# Nanobody designs against an anti-sigma factor

Anti-sigma factor target: MATVELRFSALPEHVRTARLVAAAVARRAGVDEAVLDEVRLAVGEACTRAVGLHQHVGITAPVKVSLIEEEKQFSIEVGDEAPHAVPGVKTSGDAVDELEAEEDEMGLAVISGLVDDVEVSAGEDGGLIRMTWPTASAVLPPI

Starting nanobody, numbered sequentially along the chain: QVQLVESGGGLVQPGRSLRLSCAASGYTIEDAYMAWYRQAPGKQRELVASIFISGVTNYADSVKGRFTISRDNGKNTVYLQMNSLKPEDTAVYYCNVIYNNYWGQGTQVTVSS

All structures and binding outcomes here were computed, and none was measured.

## 1. Ser54 to Arg

In the binder's CDR2, Ser54 lay against target Leu41 and hydrogen-bonded to target Glu45 through its side chain and backbone. Swapping it for arginine was predicted to be deleterious relative to the starting design, the initial incumbent. The variant had no reliable pose. Arginine might seem a natural partner for glutamate, but its long side chain probably could not reproduce serine's close fit.

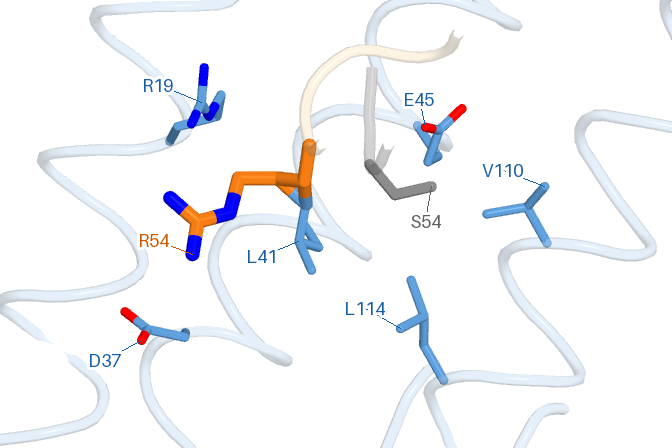
Ser54 to Arg near target Leu41 and Glu45, with the old side chain gray, the new one orange and target residues blue. Only one of the repeated predictions is pictured each time, with dashes for its possible hydrogen bonds; the text counts only contacts that most of the models share.

## 2. Ile53 to Arg

The neighboring binder residue, Ile53, rested on target Gly44, Glu45 and Thr48, with its backbone hydrogen-bonded to Glu45. Arginine here was predicted to be deleterious, and the incumbent stayed. The model could not place this design with confidence. A flexible, charged side chain may be a poor cover for the flat helix surface that a glycine leaves exposed.

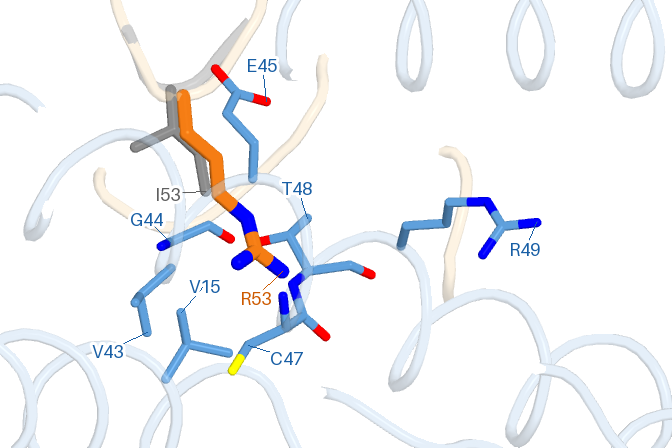
Ile53 to Arg, laid onto the earlier design's pose, near target Gly44, Glu45 and Thr48.

## 3. Tyr99 to His

Tyr99, in the binder's CDR3, packed against target Arg49, Gly52, Leu53 and Asp104. Its side chain hydrogen-bonded to target Asp104 and its backbone to target His56. The histidine swap was predicted to be neutral and was not kept.

His99 touched target Gly52 and Glu100, hydrogen-bonding to the latter. Elsewhere, binder Asp31 gained a salt bridge with target Arg16, while binder Ile53 left target Thr48. A smaller polar ring apparently sufficed by finding another acidic partner.

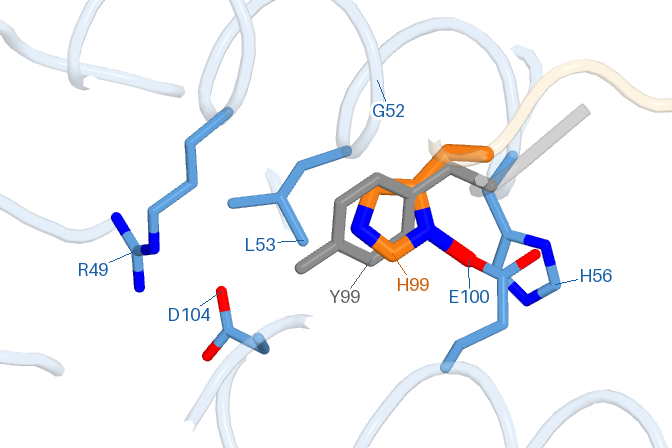
Tyr99 to His among target Arg49, Gly52, Leu53, Glu100 and Asp104.

## 4. Tyr99 to Thr

Threonine next replaced binder Tyr99, whose ring lay over target Gly52 and whose hydroxyl reached target Asp104. The prediction was deleterious, so tyrosine remained. No dependable pose emerged. Threonine also carries a hydroxyl, but it was probably too short to reach an acidic partner or cover the same surface.

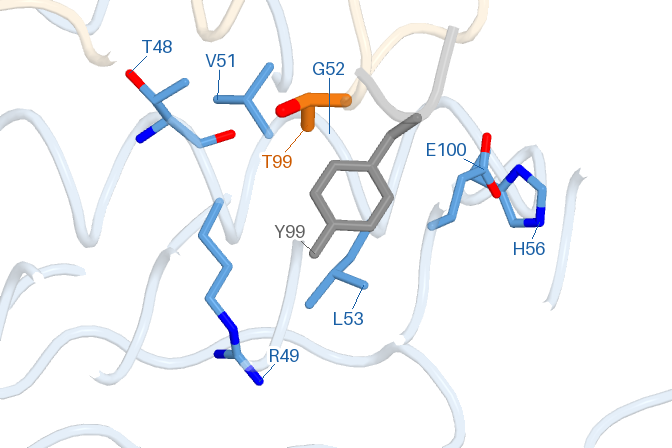
Tyr99 to Thr, laid onto the earlier design's pose, near target Arg49, Gly52 and Leu53.

## 5. Ser50 to His

Binder Ser50, in CDR2, formed a hydrogen bond with target Glu103. Histidine in its place was predicted to be deleterious and was discarded. The complex was too uncertain to show new contacts. Since histidine can also donate a hydrogen bond, its bulk was the likelier problem.

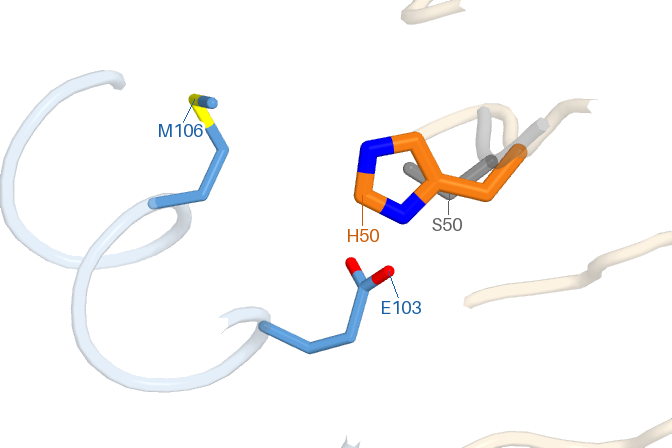
Ser50 to His beside target Glu103 and Met106.

## 6. Tyr99 to Leu

This design put leucine in place of binder Tyr99, which combined packing on target Arg49, Gly52 and Leu53 with a hydrogen bond to target Asp104. The swap was predicted to be deleterious, leaving the incumbent unchanged. Its binding pose was unresolved. Hydrophobic bulk without a flat ring or polar group seemed insufficient for this partly charged site.

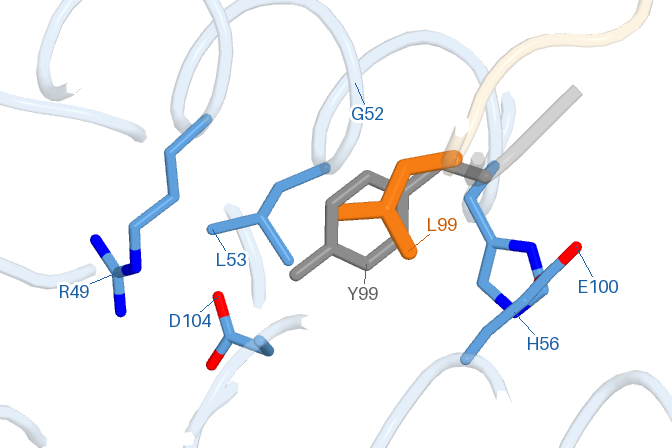
Tyr99 to Leu among target Arg49, Gly52, Leu53 and Asp104.

## 7. Tyr99 to Glu

Binder Tyr99, which contacted both basic Arg49 and acidic Asp104 on the target, was swapped for glutamate. This was predicted to be deleterious and was dropped. The model found no convincing arrangement for the pair. Any attraction to Arg49 was plausibly outweighed by the missing ring and by repulsion from target Glu100 and Asp104.

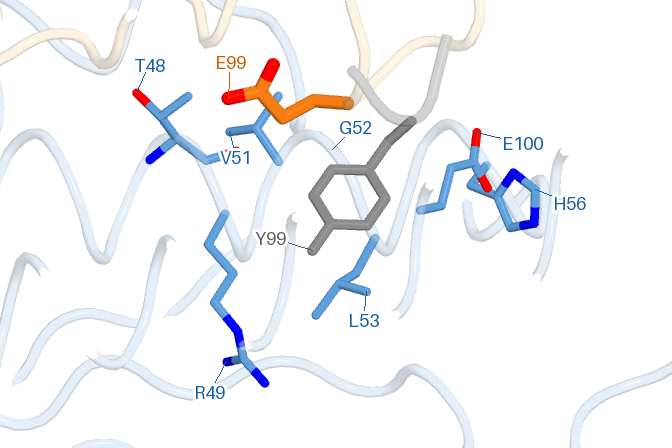
Tyr99 to Glu, laid onto the earlier design's pose, near target Arg49, Gly52 and Glu100.

## 8. Tyr33 to Val

In the binder's CDR1, Tyr33 packed on target Glu45 and Thr48 and hydrogen-bonded to the side chain and backbone of Glu45. The valine swap was predicted to be strongly beneficial, and this design became the incumbent.

Val33 touched only target Thr48. New contacts appeared elsewhere: binder Asp31 with target Arg16, binder Leu47 with target Leu99, and binder Phe52 with target Glu103. The tyrosine may have crowded the interface despite its hydrogen bonds, with valine letting the surrounding residues settle closer.

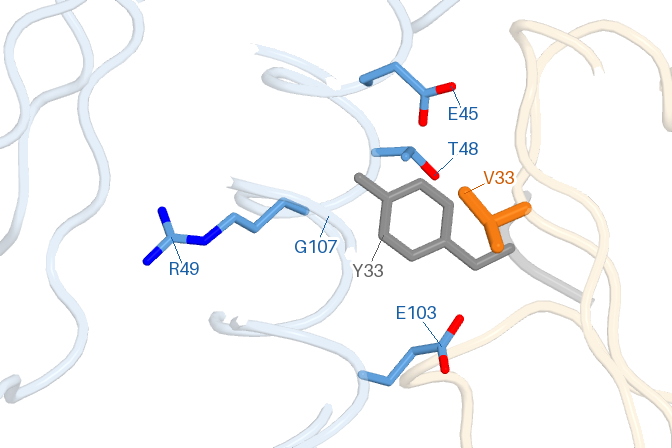
Tyr33 to Val near target Glu45, Thr48 and Glu103.

## 9. Phe52 to Trp

The incumbent's Phe52, in CDR2, nestled against target Glu45, Glu103, Met106, Gly107 and Val110. Enlarging it to tryptophan was predicted to be deleterious, so phenylalanine stayed.

Trp52 kept those partners except Glu103. Binder Ser50 lost its hydrogen bond to target Glu103 as binder Tyr37 gained one, and binder Val56 left target Val110. Amid these and other shifts, the larger ring seemed to displace its neighbors without covering more of the target.

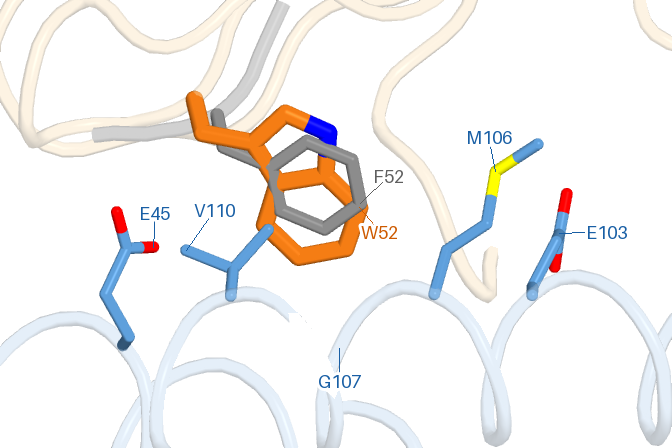
Phe52 to Trp among target Glu45, Glu103, Met106, Gly107 and Val110.

## 10. Asp31 to Phe

Binder Asp31, in CDR1, leaned on target Arg16 and formed a salt bridge with target Arg19. Phenylalanine was predicted to be beneficial, and the new incumbent carried it alongside Val33.

Phe31 spread across target Pro12, Val15, Arg16 and Arg19, and its backbone hydrogen-bonded to target Thr48. Binder Thr28 also reached target Pro12. Proline, valine and the aliphatic stems of arginines can form a good seat for an aromatic ring, and covering it probably mattered more than an exposed salt bridge.

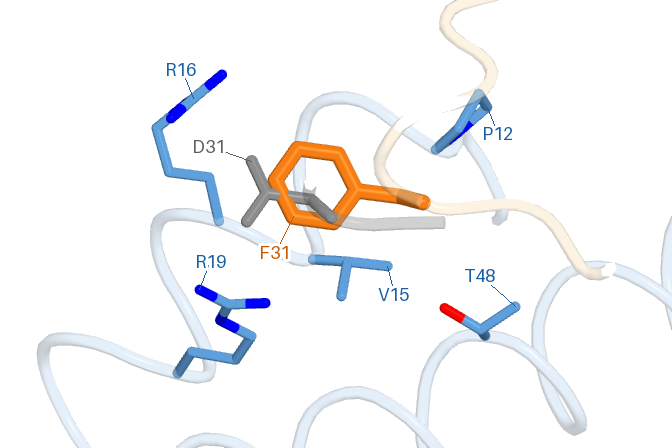
Asp31 to Phe against target Pro12, Val15, Arg16 and Arg19.

## 11. Tyr99 to Phe

Binder Tyr99 still packed around target Gly52 and hydrogen-bonded to target Asp104, with its backbone now bonded to target Glu100 as well as His56. Phenylalanine, which removes only the hydroxyl, was predicted to be strongly deleterious and was rejected.

Phe99 retained much of the packing but lost target Arg49 and the bonds to Asp104 and Glu100. Binder Asn58 also lost its hydrogen bond to target Glu103. Together with the histidine result, this suggested that the site favors a ring able to donate a hydrogen bond.

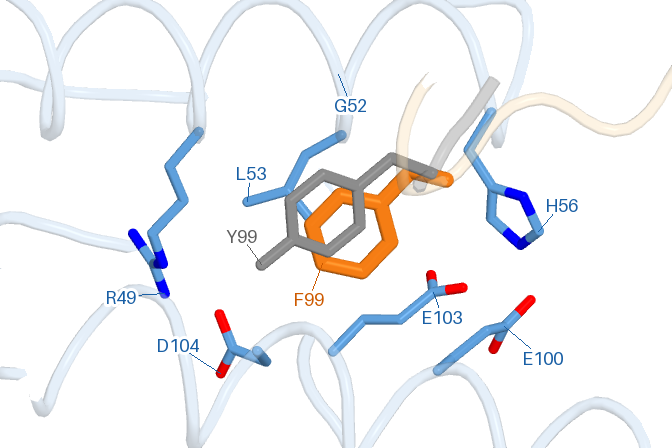
Tyr99 to Phe among target Arg49, Gly52, His56, Glu100 and Asp104.

## 12. Ile53 to Tyr

Tyrosine replaced binder Ile53, which still covered target Gly44, Glu45 and Thr48. The predicted effect was neutral, and isoleucine was retained.

Tyr53 packed on target Leu41, Gly44 and Glu45, kept the backbone bond to Glu45 and hydrogen-bonded to target Arg19. However, it gave up Thr48, and binder Phe31 lost its backbone bond to that target residue. Gains and losses apparently balanced. Given the arginine result, the position seemed to tolerate size better than positive charge.

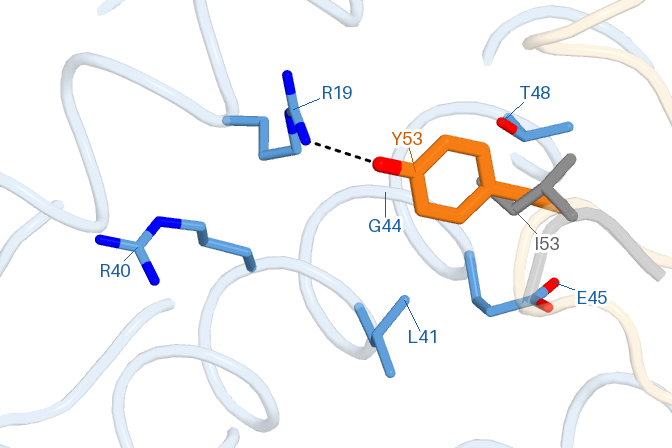
Ile53 to Tyr near target Arg19, Leu41, Gly44, Glu45 and Thr48.

## 13. Ser50 to Arg

Binder Ser50 now both packed against target Glu103 and hydrogen-bonded to it. Swapping in arginine was predicted to be strongly deleterious, and the incumbent stood. No trustworthy pose was obtained. As with histidine, there was probably too little room, even for a side chain that could in principle form a salt bridge.

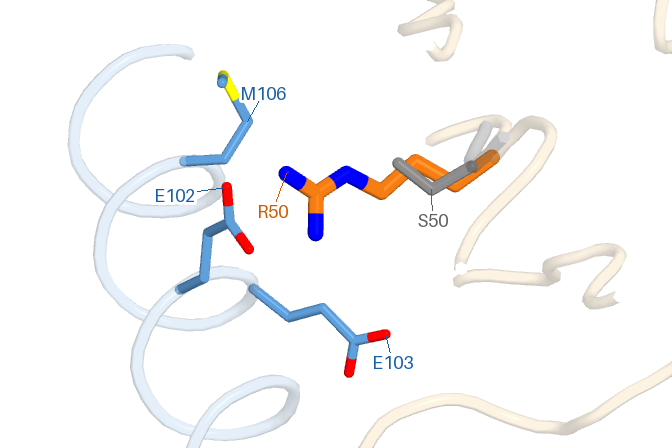
Ser50 to Arg beside target Glu102, Glu103 and Met106.

## 14. Tyr99 to Ile

Isoleucine was tried in place of binder Tyr99, with its packing on target Arg49, Gly52 and Leu53 and its bond to target Asp104. The predicted outcome was strongly deleterious, so the swap was not kept. The binder's placement became uncertain. Like leucine, isoleucine lacked the polar ring that this site appeared to prefer.

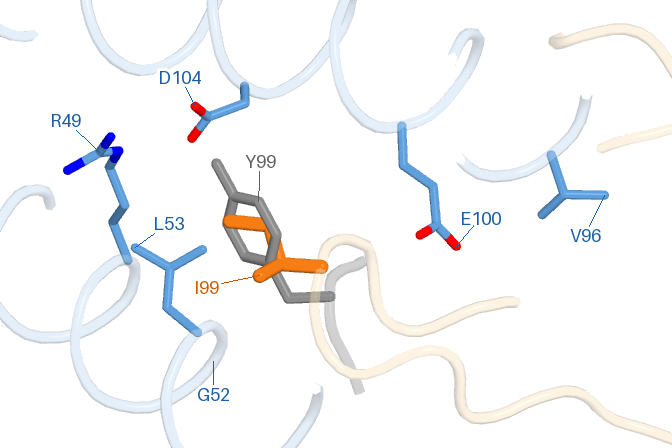
Tyr99 to Ile among target Arg49, Gly52, Leu53 and Asp104.

## 15. Asn101 to Ser

Binder Asn101, in CDR3, only grazed target His56. Shortening it to serine was predicted to be strongly beneficial, making this design the incumbent.

Ser101 packed against His56, and binder Asn100 reached target Gly52. Binder Tyr37 gained a hydrogen bond to target Glu103 as binder Ser50 lost its own, while binder Leu47 moved from Glu103 to target Met106. The smaller residue may have let CDR3 sit closer, though the contacts did not fully explain the size of the gain.

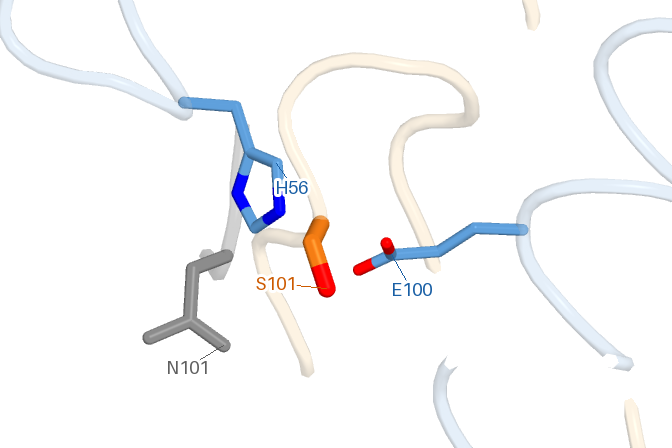
Asn101 to Ser near target His56 and Glu100.

## The resulting design

The best design combined Tyr33 to Val, Asp31 to Phe and Asn101 to Ser. It had a confidently modelled interface and was predicted to be a large improvement on the start.

Final nanobody: QVQLVESGGGLVQPGRSLRLSCAASGYTIEFAVMAWYRQAPGKQRELVASIFISGVTNYADSVKGRFTISRDNGKNTVYLQMNSLKPEDTAVYYCNVIYNSYWGQGTQVTVSS

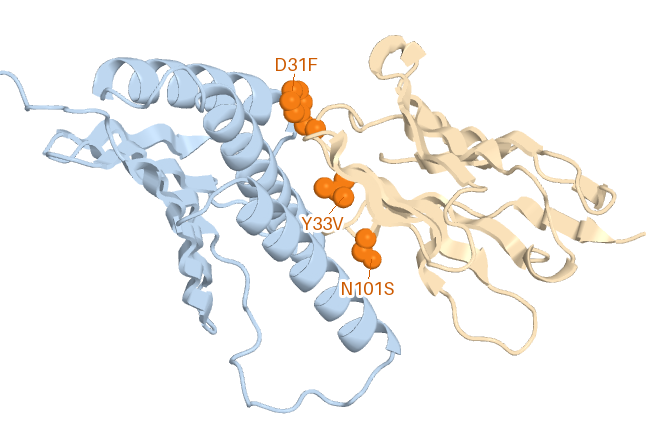
The whole final complex, with the target pale blue, the binder pale orange and side chains that differ from the start as orange spheres.

## What this target wants from a binder

The predictions favored well-fitted packing on the target's helices. Binder position 31 suited an aromatic ring across target Pro12, Val15, Arg16 and Arg19. Position 52 preferred phenylalanine to tryptophan against target Met106, Gly107 and Val110. Position 53 accepted isoleucine or tyrosine over target Gly44, with its backbone and binder Ser54 hydrogen-bonding to target Glu45.

At binder position 99, near target Arg49 and Gly52, the predictions favored a polar ring: tyrosine, or histidine as tested in the starting design. Tyr99's bond to target Asp104 was absent from the final model, so that particular pairing may be dispensable. Small side chains were favored at binder positions 33, 50, 54 and 101. The untested framework residues Tyr37, Leu47 and Trp103 completed the binder's modelled surface against target Leu99, Glu103 and Met106.

The predictions argued against arginine at binder positions 50, 53 and 54 despite the nearby target glutamates, against extra bulk at 50 and 52, and against nonpolar or ringless residues at 99. They also favored giving up a hydrogen bond or salt bridge where the replacement appeared to fit the surface better, as at binder positions 33 and 31.